Our target is formate dehydrogenase from Gammaproteobacteria, possibly just one domain of it: MSHRTQNLIKMINQIADHTPLKDGDEKAAEVVAAHIQKFWAQPMRADIKHYLETDGSELNVLAAKAVRLL

Our starting design is an 85-residue minibinder: SKELEKIKRKKIVKALVEAIKKEIKKVGRKVKKAPDPAKKEKLWEEIKKNIFGIIEEMEKAKSLKEVFLYLFDILGNFAYIEDLL

The site is mostly helical. The binder's second helix lies along the target from Phe39 to Pro43. Its third helix meets the target's Arg4 to His18 stretch and also reaches His35, Pro43, Met44 and Asp47.

Every structure and outcome here comes from a prediction model, with nothing measured in a lab. We compare each mutant with the parent, the best design so far.

## Asn77→Met

We begin in the binder's third helix, where Asn77 rests against target Met44. With methionine, the mutant is predicted to bind more tightly and becomes the parent. Met77 leans on target Phe39 instead, and a nonpolar side chain probably suits these oily neighbours better than an amide.

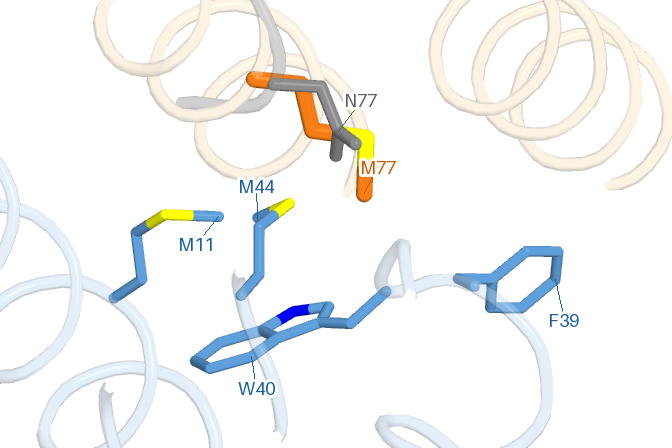
Binder Asn77→Met is shown with the old side chain in gray, the new in orange, and target Met11, Phe39, Trp40 and Met44 in blue. Each close-up shows one of several predicted models, with close polar atoms joined by dashes; the text counts only contacts that most of the models share.

## Asp73→Ser

One turn away, binder Asp73 hydrogen-bonds to target His35. Serine weakens the modelled interaction, so aspartate stays. A bond to His35 survives and Ser73 adds contact with target Ile15, which suggests that the carboxylate offers something a hydroxyl cannot.

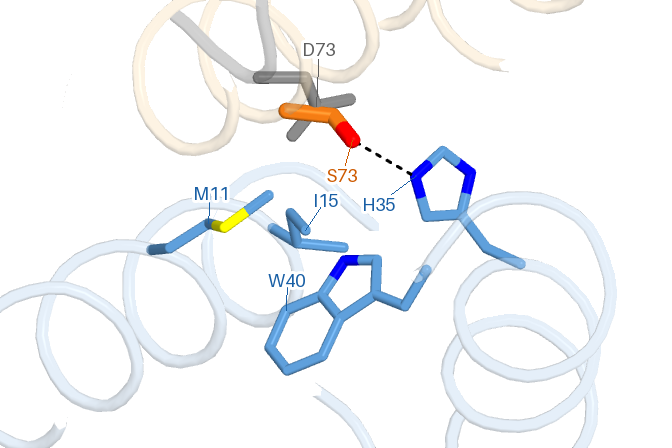
Asp73→Ser appears with target Met11, Ile15, His35 and Trp40.

## Asp83→Glu

Binder Asp83 forms a salt bridge with target Arg4, and glutamate carries the same charge one carbon farther out. The replacement is expected to hurt, and we drop it. Glu83 touches target His3 and Arg4 but loses the bridge, so the placement of the charge seems to matter.

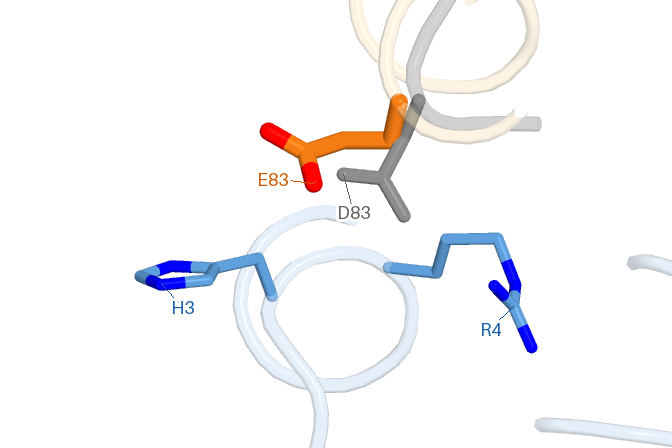
Asp83→Glu sits beside target His3 and Arg4.

## Asn50→Tyr

In the second helix, binder Asn50 lies against target Phe39 and hydrogen-bonds to its backbone. With tyrosine, predicted binding is far weaker, and the parent stands. The model cannot place this mutant reliably, so we can only suspect that the large ring fails to reproduce the backbone bond.

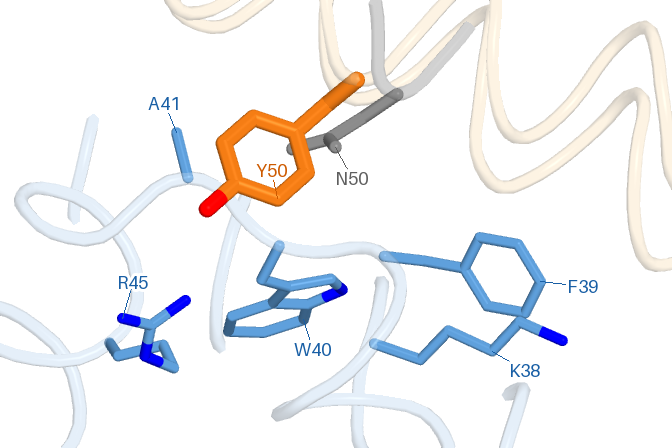
Asn50→Tyr is drawn with target Lys38 through Ala41 and Arg45.

## Glu46→Trp + Asn50→Phe + Leu69→His + Asp83→Asn

Binder Glu46 touches target Ala41 and bonds to the Gln42 backbone, while Leu69 lies on target Gln14 and His18. Asn50 and Asp83 hold target Phe39 and Arg4, respectively. This mutant is expected to be a much weaker binder and is set aside. It has no trustworthy pose, and we cannot divide the blame among its replacements.

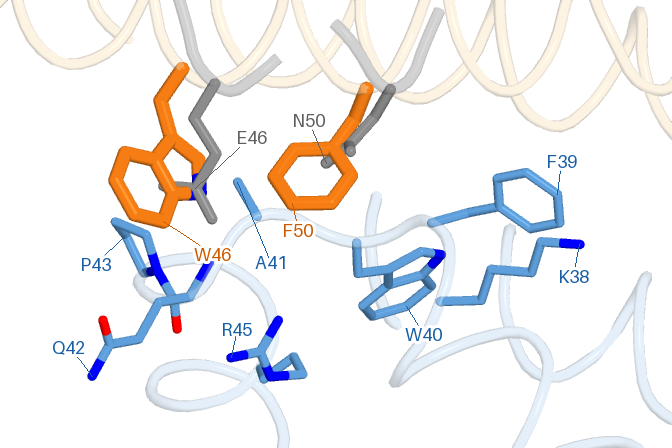
Asn50→Phe + Glu46→Trp appear with target Lys38 through Pro43 and Arg45.

## Tyr80→Trp

Binder Tyr80 nestles among target Arg4, Leu8 and Met44 and hydrogen-bonds to Asp47. With tryptophan, the modelled interaction gets much weaker, so we keep tyrosine. Trp80 retains the packing and adds target Pro43, but the bond to Asp47 disappears. Tyrosine's hydroxyl is probably worth more here than a bigger ring.

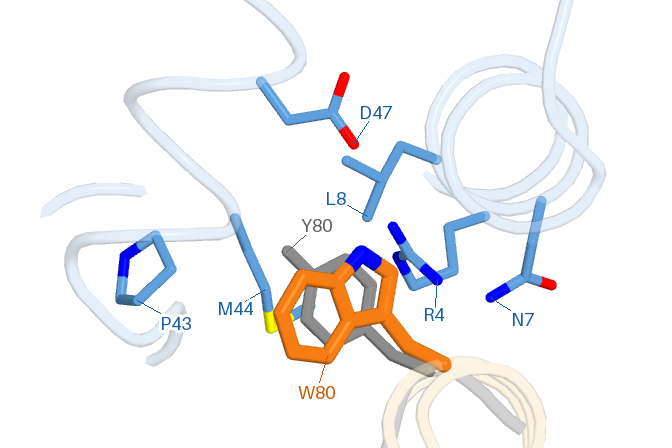
Tyr80→Trp is shown among target Arg4, Leu8, Pro43, Met44 and Asp47.

## Met77→Ile

Back at binder position 77, the methionine touching target Phe39 gives way to a branched side chain. Predicted binding is stronger, and this is our new parent. Yet Ile77 only grazes target Met11, Phe39 and Met44. The position stays nonpolar, but the contacts do not explain the gain.

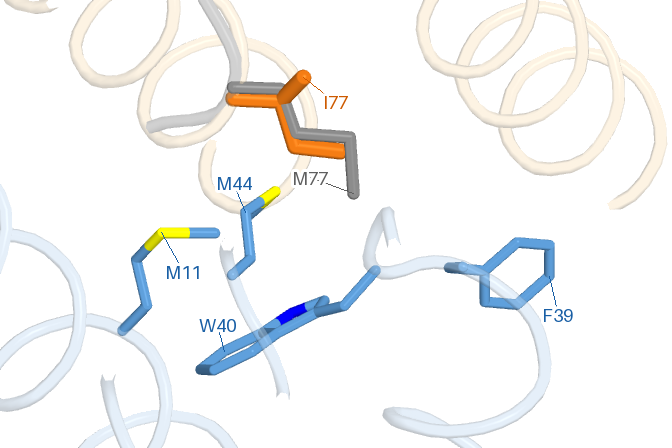
Met77→Ile appears with target Met11, Phe39, Trp40 and Met44.

## Glu46→Gln + Asn50→Arg + Asp83→Ala + Leu84→Phe

Binder Glu46 and Asn50 bond to the target's backbone, and Asp83 and Leu84 both touch its Arg4. The combination is predicted to bind far more weakly and goes no further. The original backbone bonds and the salt bridge vanish. Arg50 finds the backbone of target Gln37 and Lys38, but brings positive charge near target Arg45. Any of these changes could contribute.

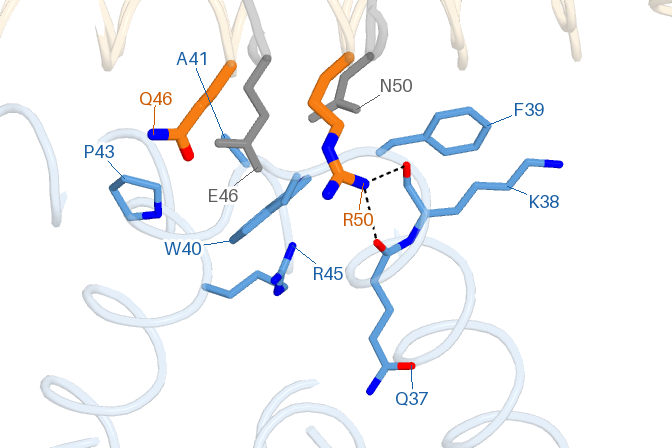
Asn50→Arg + Glu46→Gln are drawn with target Gln37 through Ala41, Pro43 and Arg45.

## Glu46→Gln

Now take one of those replacements alone, at the glutamate that meets target Ala41 and the Gln42 backbone. It is expected to hurt badly, so Glu46 remains. Glutamine merely brushes Ala41 and loses the hydrogen bond. A charged carboxylate is likely the better partner for that backbone.

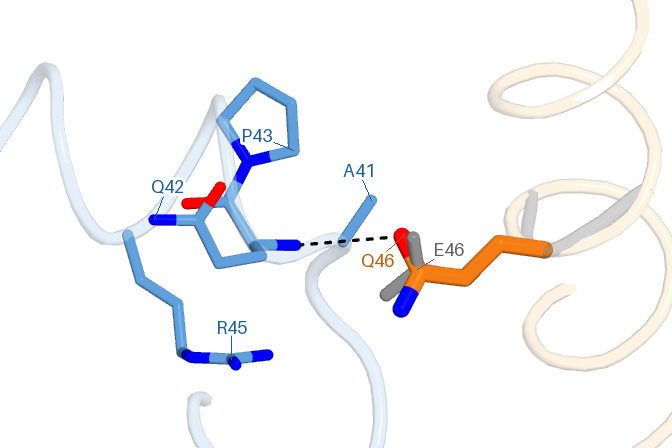
Glu46→Gln is shown with target Ala41, Gln42, Pro43 and Arg45.

## Glu46→Tyr + Gly53→Met + Gly76→Val + Ile77→Val

Here Glu46, the partner of target Gln42, changes alongside Gly76, whose backbone bonds to target Asn7. Binder Gly53 and Ile77 make only glancing contacts, both including target Phe39. Predicted binding is much weaker, leaving the parent in place. No dependable pose emerges. Losing the carboxylate or crowding the glycine positions might be responsible.

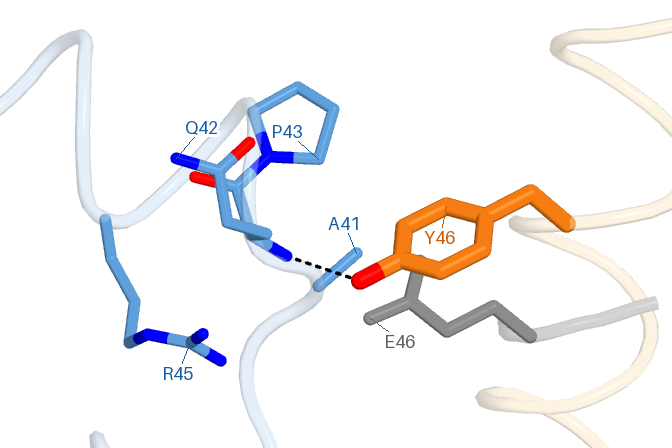
Glu46→Tyr appears beside target Ala41, Gln42, Pro43 and Arg45.

## Asn50→Asp

Aspartate has nearly the shape of binder Asn50, which bonds to the backbone of target Phe39. The mutant is expected to be a far weaker binder, and we keep asparagine. Its placement is uncertain, but chemistry offers a guess: asparagine can donate a hydrogen bond to a backbone carbonyl, and charged aspartate cannot.

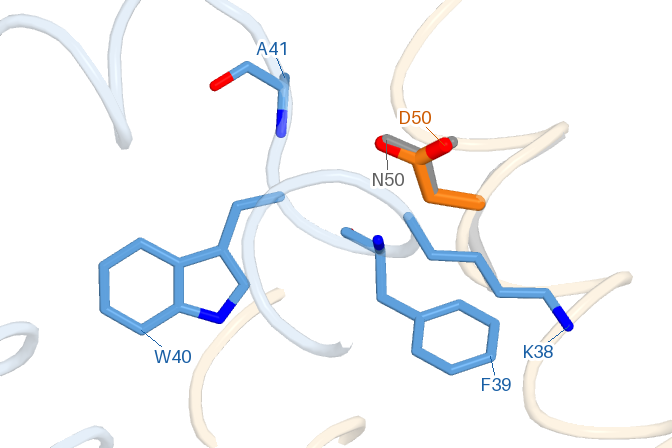
Asn50→Asp is laid onto the parent's pose beside target Lys38, Phe39, Trp40 and Ala41.

## Asp73→Glu + Ile77→Met + Ala79→Asn + Leu84→His

In the parent, Asp73 bonds to target His35, and Leu84 touches target Arg4. Ile77 skims target Met11, Phe39 and Met44, as Ala79 does target Asn7. The modelled interaction gets stronger, and all four replacements carry forward.

Glu73 now bonds to both His35 and Trp40 of the target. Met77 rests on target Met44, while Asn79 and His84 keep their predecessors' contacts. Elsewhere, binder Lys65, Phe72 and Tyr80 pick up target His18, Lys10 and Pro43, respectively. Glutamate's longer reach may contribute, but no mutant isolates it.

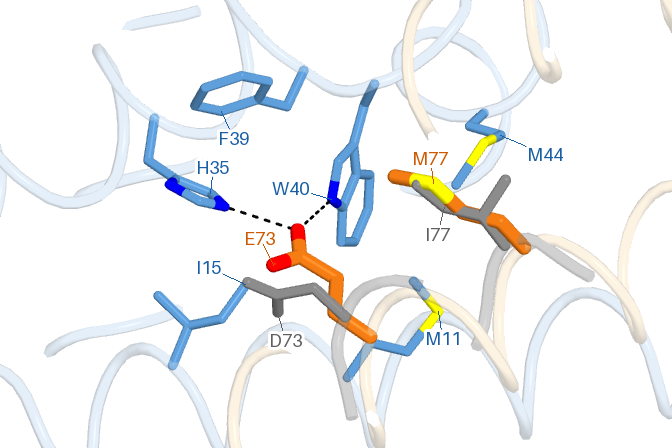
Asp73→Glu + Ile77→Met are shown with target Met11, Ile15, His35, Phe39, Trp40 and Met44.

## Ile54→Leu

Binder Ile54 sits against target Phe39, and leucine moves its branch point. Predicted binding is about the same, so the parent stays. Leu54 still meets Phe39, which apparently accepts either shape.

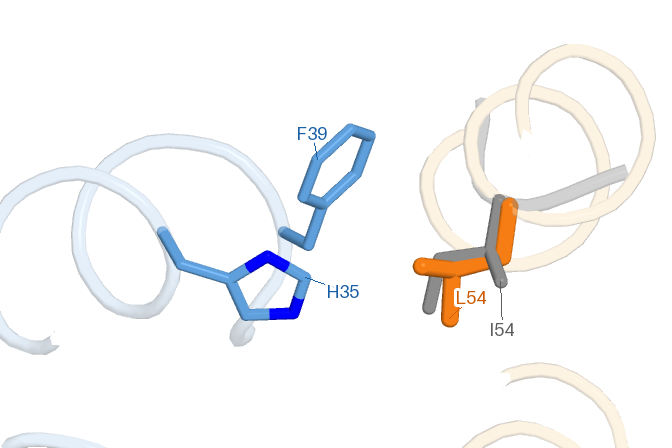
Ile54→Leu is drawn with target His35 and Phe39.

## Lys65→Arg

Binder Lys65 lies against target His18, and arginine preserves its charge. The modelled interaction is essentially unchanged, and we retain lysine. Arg65 adds a hydrogen bond to His18, but perhaps this only replaces a bond to water.

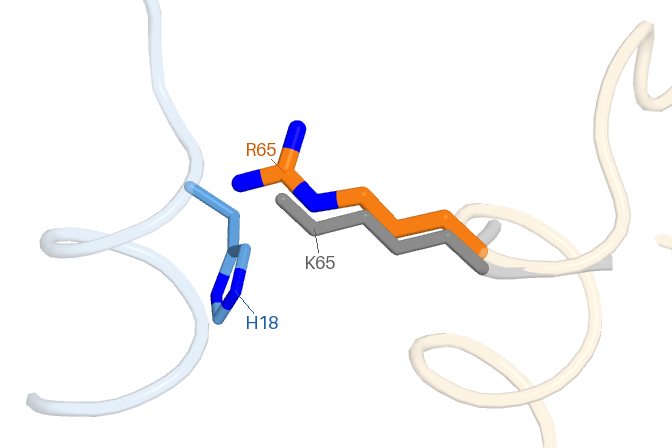
Lys65→Arg appears next to target His18.

## Glu46→Met

What about a nonpolar chain in place of the glutamate that meets target Ala41 and Gln42? This mutant is predicted to bind more weakly and is not kept. Met46 touches target Pro43 and, like glutamine, loses the backbone bond. Binder Asn50 gains contacts with target Trp40 and Ala41, including a bond to the Ala41 backbone, which may soften the loss.

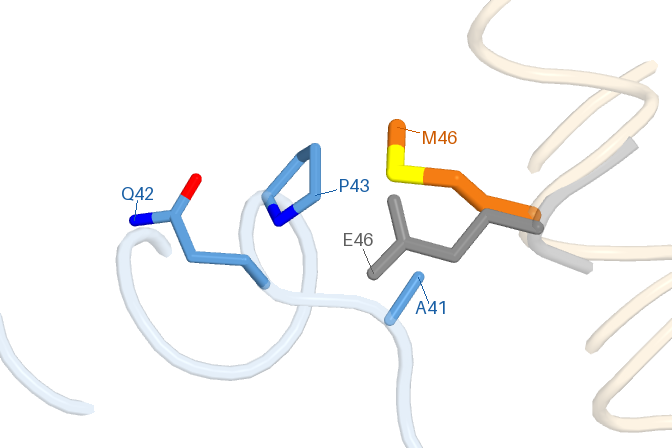
Glu46→Met is shown with target Ala41, Gln42 and Pro43.

## Leu69→Ser

Binder Leu69 spans target Gln14 and His18, and serine is smaller and polar. Predicted binding holds roughly steady, and the parent is unchanged. Ser69 keeps only the His18 contact, suggesting that leucine's bulk adds little here.

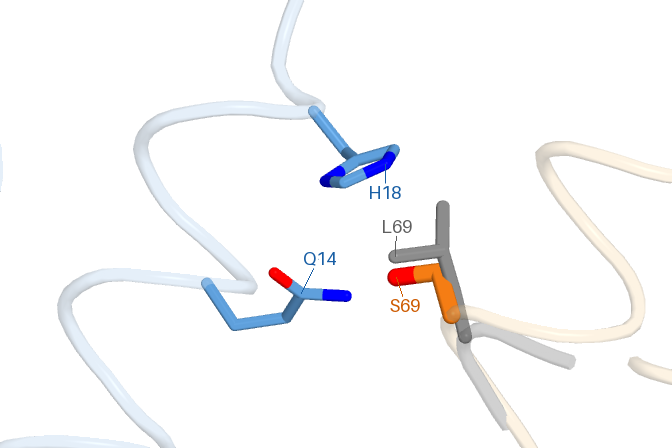
Leu69→Ser sits beside target Gln14 and His18.

## Leu69→Ile + Glu73→Gly + Met77→Tyr + Tyr80→Leu

These replacements run along the third helix. Leu69 touches target Gln14 and His18, Glu73 bonds to target His35 and Trp40, and Met77 meets target Met44. Tyr80 lies among target Arg4, Leu8 and Met44, bonding to Asp47 and the Pro43 backbone. The set is expected to hurt greatly and is discarded. Without a reliable pose the cause is uncertain, although the missing carboxylate at 73 and hydroxyl at 80 are reasonable suspects.

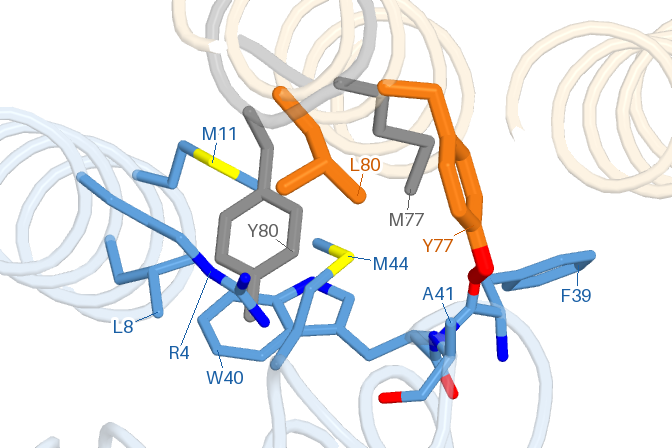
Tyr80→Leu + Met77→Tyr appear with target Arg4, Leu8, Met11, Phe39 through Ala41, and Met44.

## The design and the site

The best design is the starting sequence with Asp73→Glu + Asn77→Met + Ala79→Asn + Leu84→His. Its interface is modelled with confidence, and it is predicted to bind far more tightly than the start.

Here is its sequence: SKELEKIKRKKIVKALVEAIKKEIKKVGRKVKKAPDPAKKEKLWEEIKKNIFGIIEEMEKAKSLKEVFLYLFEILGMFNYIEDHL

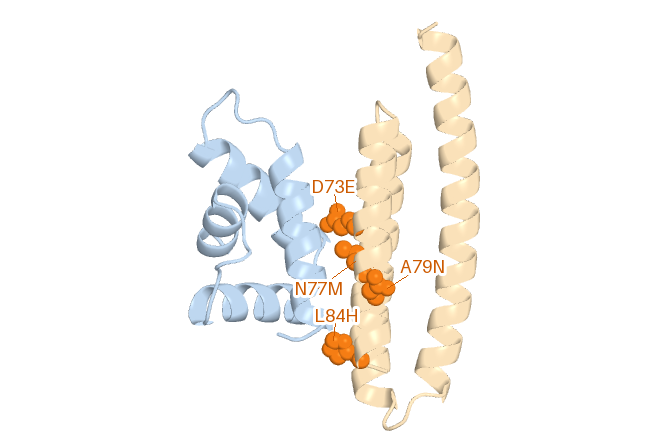
The final complex shows the target in pale blue and the binder in pale orange, with side chains that differ from the start as orange spheres.

So what does this target want? The predictions favor precisely placed polar groups. On the binder's second helix, those are the Glu46 carboxylate for the backbone of target Gln42 and the Asn50 amide for the backbone of target Phe39. On the third, they are the Tyr80 hydroxyl for target Asp47 and the short Asp83 for target Arg4. An acid is also favored at binder position 73, where glutamate reaches target His35 and Trp40, as is methionine or isoleucine at 77, near target Phe39 and Met44.

Binder positions 54, 65 and 69 look more forgiving, each tolerating the replacement tested alone there. The predictions argue against bulk or negative charge at 50, removing the acid at 46 or 73, lengthening Asp83, and trading Tyr80 for a larger ring. At this site, even a conservative replacement can weaken predicted binding when it breaks a well-placed polar contact.